Mutating a nanobody against pyridoxamine 5'-phosphate oxidase

The target is pyridoxamine 5'-phosphate oxidase from Anaerosporobacter: MFIKVSEELRKAMNRDDVMKTLTTYNEDGIPHTTTYRSLHINNEGRIEYYDCSRCEPDKQDMLYCMAFHKNVDITVITGEGIQHKITGEVSKALIMGEEFTLARHNMKKYDTESELSAIWIINPQDERINLA

The starting nanobody, numbered sequentially along its chain, is: QVQLQESGGGLVQPGGSLRLSCTASESLSGFNSVGWYRQISGKERELVARITISGGFTDYSDSVKGRFTITRDNTKNTVYLQMNSLKRGDTAVYYCNARIFLLRGSKDIWGQGTQVTVSS

Modelled complex:
């Protein structure tokens, strides 16, 4: 079971003036933080982002976190400095199906340098809202 | 190439209403979100309203909350902006934007814009 994220977060994910980051952890517990503009909330209320075939080491960290049940952290910071911090459980990687196929088609149209390898699904477990 | 066509702009008195339409040349399901921006003369283009295609979640700028409503009709590949209680400060060129998330950023597809003028 996962939490329902706030409406404020759903709105923030679509703003032009937000920074959206994912923090993953390797097997030594070392954090790695990457900006993912594609981070968004899907129809089911889960967090998604798009991964590419050349996005190492982020892929290795996500595989590790999923396999060993290490939560990841998502931070969304708005232009006025409101910070949403979400702790999430890595649920699965979509590598086929209707959603993957549509996203891959869009990548081929608009992003000739990269190829979609997975859509990562993250179940939100906790959300905290602070001023940054 | 995906194209966005705006319509519904025009001249209206303060307190009046207009409905803008943005029709896409392809299914809306290919977009992550569609939004309306406006450019007031002498200012940078600013967000007015945005709707996610999946889930239908909306966001509005503070200056239009309670007066403007964004909706979508997936069967017509069209997004609407209902503008009520218009003020002279709403005078601008209004642009439709479709957003597609990519790996390192987003692709923004823009319409050509439609003029809204609020004047007595």

All structures, and all judgments of stronger, weaker or unchanged binding, are computed rather than measured.

Problem: Where does the G30D variant land relative to the starting design?

Solution: On par in predicted binding. In CDR1, D30 keeps glycine's backbone hydrogen bond to target N106 and adds a salt bridge to target K109. The binder's I100 and L102 lose contacts, perhaps cancelling the gain. The start remains the working design.

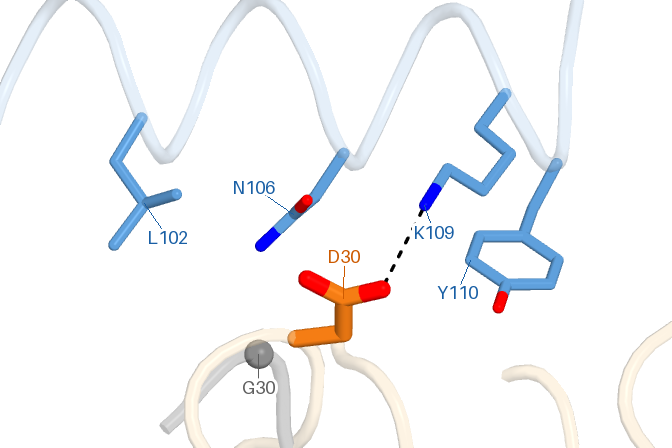
G30D, with the old side chain gray, the new one orange, and target L102, N106, K109 and Y110 blue. Each close-up shows one of several predicted models, with close polar atoms joined by dashes; the text goes by what most predictions agree on, which may be fewer bonds.

Problem: Can G105P be regarded as beneficial for engaging the target?

Solution: No, it is predicted to be detrimental. G105 in CDR3 only grazes target R37, yet the variant cannot be placed reliably. The loop may need a backbone shape that glycine allows and proline forbids.

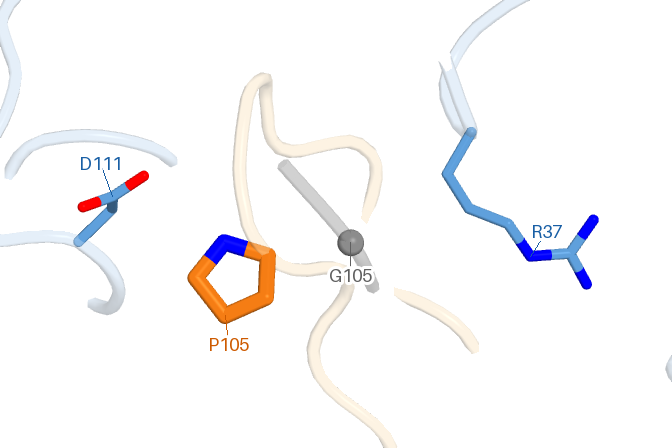
G105P laid onto the earlier design's pose, near target R37 and D111.

Problem: Is the variant with G30S and D59Q going to bind worse?

Solution: No, it is modelled to bind about equally, and neither mutation is kept. S30 retains the backbone bond to target N106, while Q59 in CDR2 rests against target K11 as aspartate does.

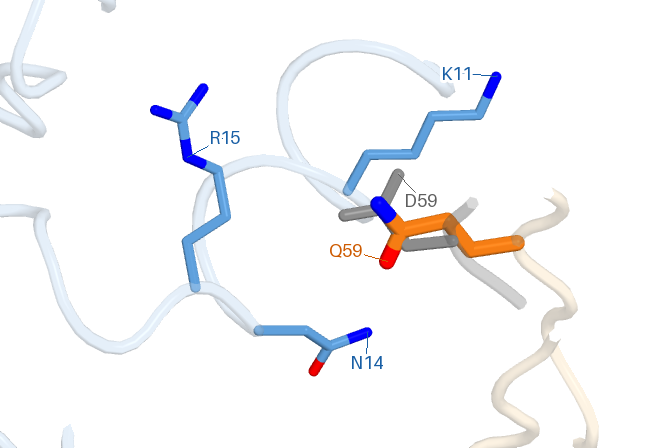
D59Q beside target K11, N14 and R15.

Problem: How does the L102H variant compare with the working design in affinity?

Solution: Its predicted affinity falls short. The binder's L102, in CDR3, lies against M107 and Y110 on a target helix. Polar histidine may suit this hydrophobic patch poorly, though its placement is uncertain.

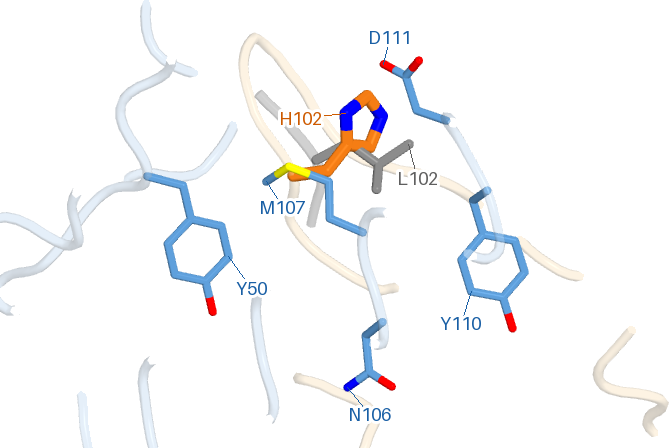
L102H among target Y50, N106, M107, Y110 and D111.

Problem: What does L102A do to binding?

Solution: It impairs predicted binding, and no dependable complex emerges. Alanine is nonpolar but probably too short to replace leucine against target M107 and Y110.

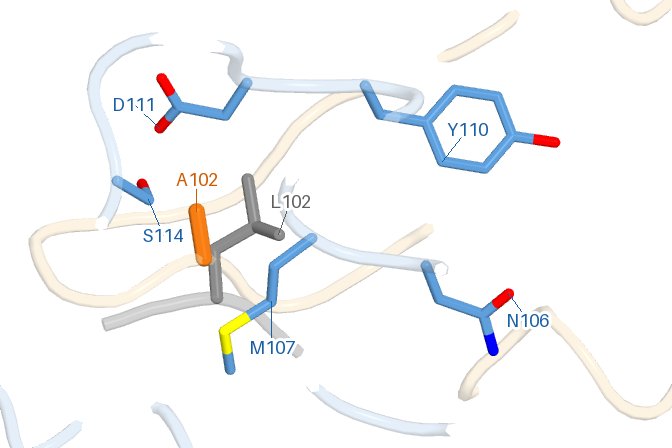
L102A near target N106, M107, Y110, D111 and S114.

Problem: Does S106F leave affinity intact?

Solution: Predicted affinity actually increases, and S106F joins the working design. In CDR3, serine scarcely reaches target R37, whereas phenylalanine leans against target D16. The added surface seems to outweigh a lost hydrogen bond between framework Y37 and that aspartate.

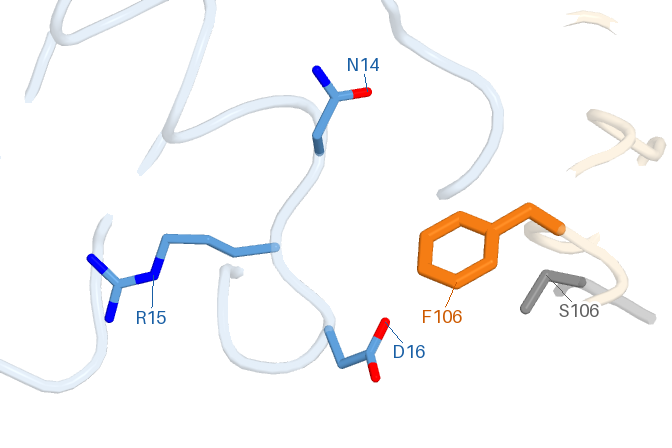
S106F beside target N14, R15 and D16.

Problem: Where does the L102D variant land relative to the working design?

Solution: Far below it in predicted binding, with no trustworthy placement. Burying a charge where leucine meets target M107 and Y110 would mean shedding water, which is probably costly.

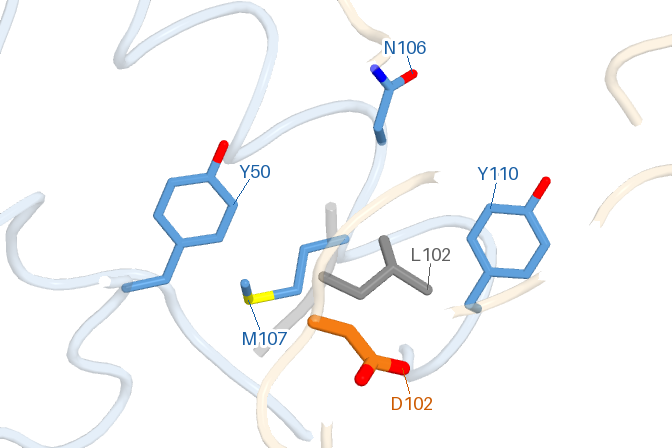
L102D near target Y50, N106, M107 and Y110.

Problem: Can L102F be regarded as beneficial?

Solution: No, it is predicted to be highly detrimental, and the binding arrangement is uncertain. Hydrophobicity alone appears insufficient: the space beside target M107 and Y110 may fit branched leucine but not a broad, rigid ring.

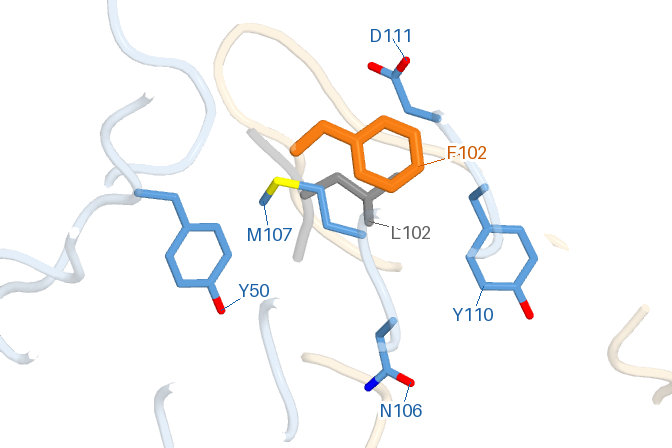
L102F among target Y50, N106, M107, Y110 and D111.

Problem: Is the N32Y variant going to bind worse?

Solution: No, it is expected to bind better, and N32Y is kept. The CDR1 asparagine only brushes target Y50. Tyrosine lies against target H40 and hydrogen-bonds to the backbone of target I41, so its reach likely secures this strand.

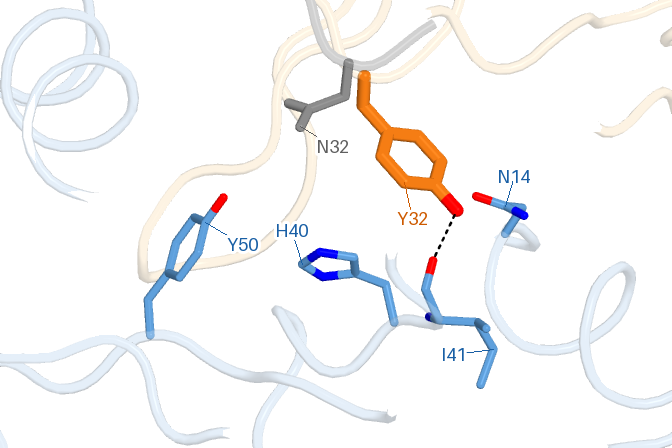
N32Y with target N14, H40, I41 and Y50.

Problem: How does the R99Q variant compare with the working design?

Solution: It falls short in computed affinity. R99 in CDR3 forms a salt bridge with target D16 and a hydrogen bond to the backbone of target N14. Shorter, neutral glutamine makes neither, and binder F106 also loses its contact with that aspartate. Charge and length may both matter.

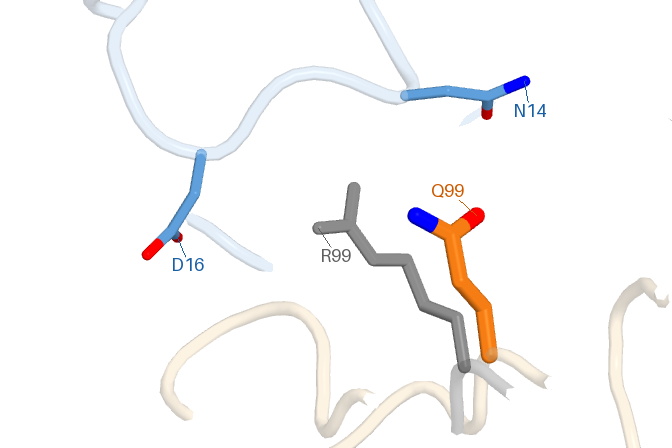
R99Q beside target N14 and D16.

Problem: What does F57Q do to binding?

Solution: It leaves predicted binding about unchanged and is not kept. F57 in CDR2 touches target R10 and N43; glutamine retains the R10 contact and hydrogen-bonds there. Binder D59 gains a salt bridge to target R10 but approaches the target's negative E7, so the effects may balance.

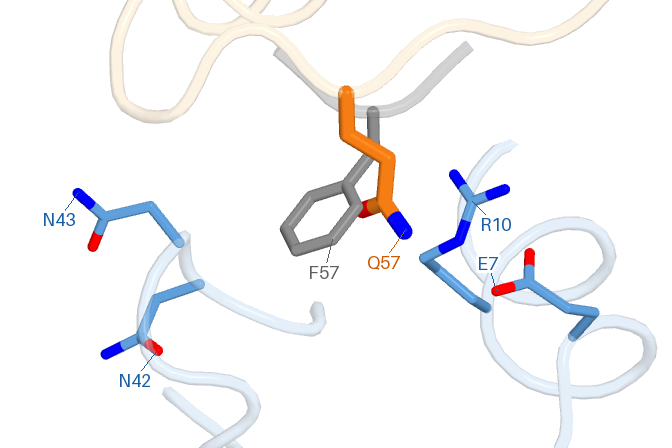
F57Q near target E7, R10, N42 and N43.

Problem: Do F106E and K107F together leave affinity intact?

Solution: Computed affinity actually rises, and both are carried forward. In CDR3, F107 replaces lysine against target Y110, plausibly a better match of ring to ring, and binder L103 gains contact with target E115. E106, however, brings a like charge near target D16. Neither mutation can be credited alone.

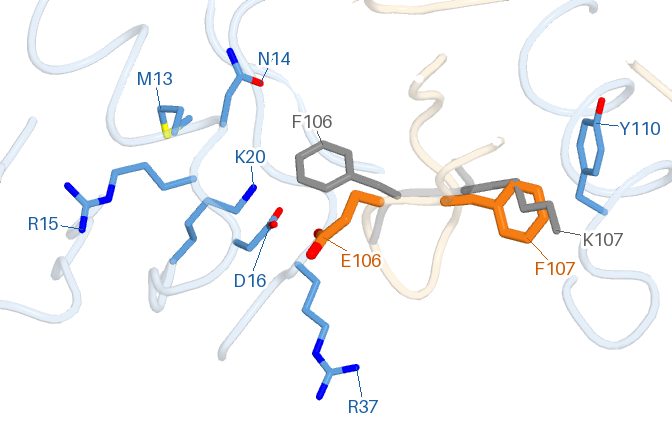
F106E and K107F with target residues including D16, K20, R37 and Y110.

Problem: Where does the variant with G30F and R50K land?

Solution: Far below the working design in predicted binding. F30 keeps the backbone bond to target N106 and touches the target's L102 and H105. In CDR2, lysine loses arginine's hydrogen bond to the backbone of target N14, while binder L103 parts from target E115. The lost bond or the new bulk could be responsible.

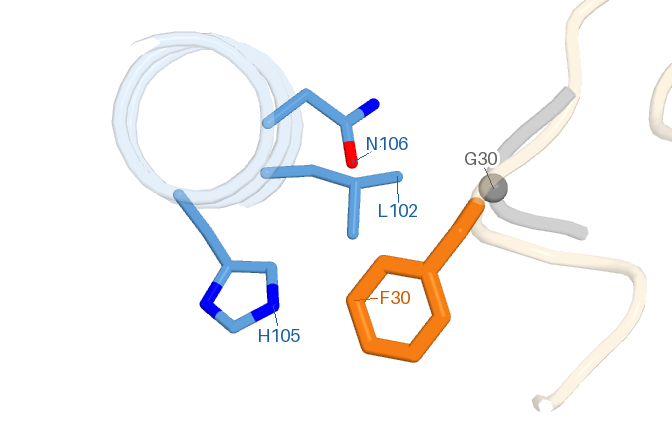
G30F beside target L102, H105 and N106.

Problem: Can G30D be regarded as beneficial in the current working design?

Solution: No, it is again predicted to be inconsequential, so glycine stays. The backbone bond to target N106 persists and the salt bridge to target K109 reappears, but binder S54, I100 and F101 lose contacts. A new salt bridge need not bring a net gain.

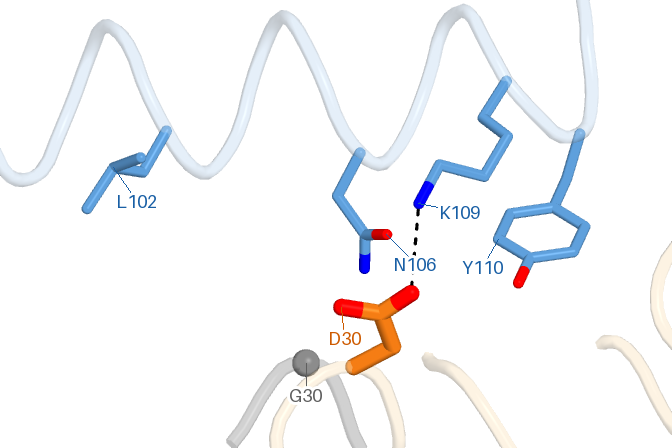
G30D with target L102, N106, K109 and Y110.

Problem: Is the L103P variant going to bind worse?

Solution: No, it is modelled to bind better, and L103P is adopted. This CDR3 proline keeps leucine's contacts with target Y50, C52, M107, S114 and L116, giving up D51 and E115. Binder Y32 and S33 gain contacts with target N14, although binder I100 and L102 lose some elsewhere. Proline may stiffen the loop in a favorable shape.

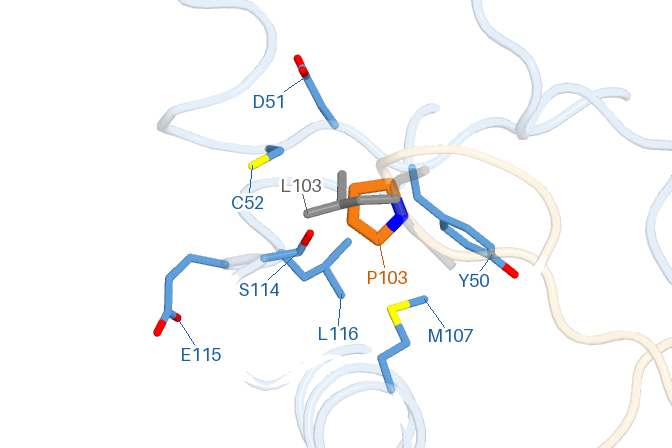
L103P among target Y50, D51, C52, M107, S114, E115 and L116.

Problem: How does the F57H variant compare with the working design?

Solution: It outperforms it in predicted affinity and is kept. Both rings rest against target R10, so local contacts do not explain the gain. New hydrogen bonds from binder R50 and R99 to target N14 may contribute.

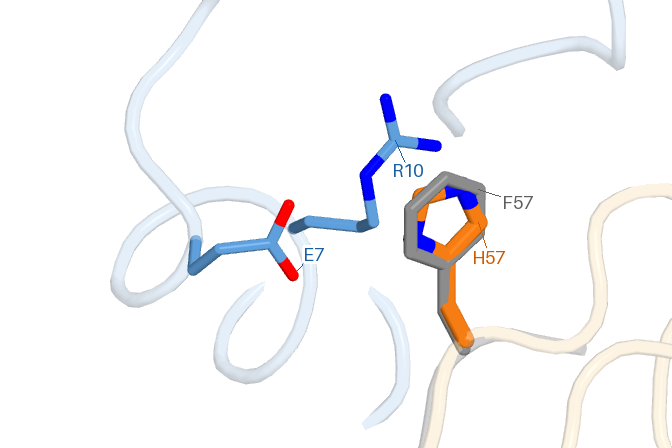
F57H beside target E7 and R10.

Problem: What does P103E do to binding?

Solution: It severely impairs predicted binding. Glutamate gives up proline's contacts with target Y50 and L116 and sits near the target's negative D51. Binder Y32 also loses its bond to target I41. Repulsion and lost packing probably outweigh new hydrogen bonds to target S38 and C52.

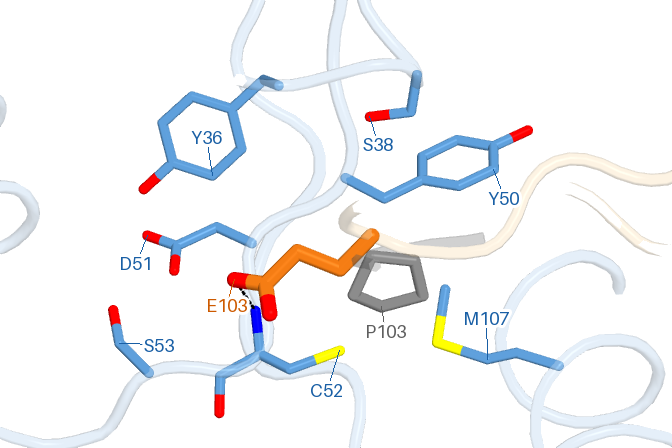
P103E with target residues including Y36, S38, Y50, D51 and C52.

Problem: Do G30H and L102P together leave affinity intact?

Solution: No, predicted affinity drops sharply, and the complex cannot be modelled with confidence. Proline may distort CDR3 where leucine meets target M107. That fits the other replacements of binder L102, but G30H could share the blame.

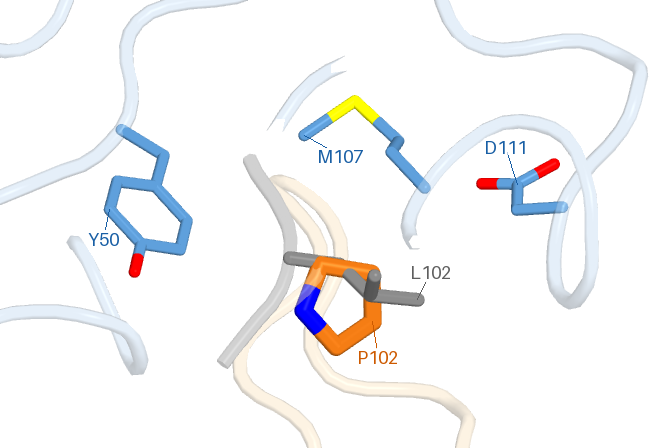
L102P near target Y50, M107 and D111.

The best design carries N32Y, F57H, L103P, S106E (by way of phenylalanine) and K107F. It has a confidently modelled interface and is predicted to bind far better than the start: QVQLQESGGGLVQPGGSLRLSCTASESLSGFYSVGWYRQISGKERELVARITISGGHTDYSDSVKGRFTITRDNTKNTVYLQMNSLKRGDTAVYYCNARIFLPRGEFDIWGQGTQVTVSS

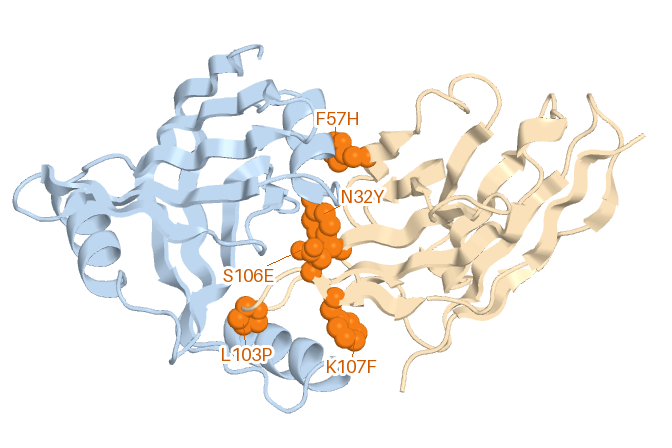
The final complex, with the target pale blue, the binder pale orange, and side chains that differ from the start as orange spheres.

The predictions favor a CDR3 that fits closely against the target's Y50, M107 and Y110. Binder position 102 prefers leucine to every replacement tried, and position 103 prefers proline to leucine. Binder F107 against target Y110 is favored in combination with E106, which forms a salt bridge with target R37 in the final model.

On the polar side, the predictions favor binder R99 reaching target N14 and D16, probably supported by binder R50. They also favor tyrosine at binder position 32 against target H40 and I41, and histidine at 57 beside target R10. Binder position 30 bonds through its backbone, and glycine suffices.

The changes to avoid in the binder are acidic residues at 102 or 103, proline at 105, glutamine at 99, and G30F combined with R50K.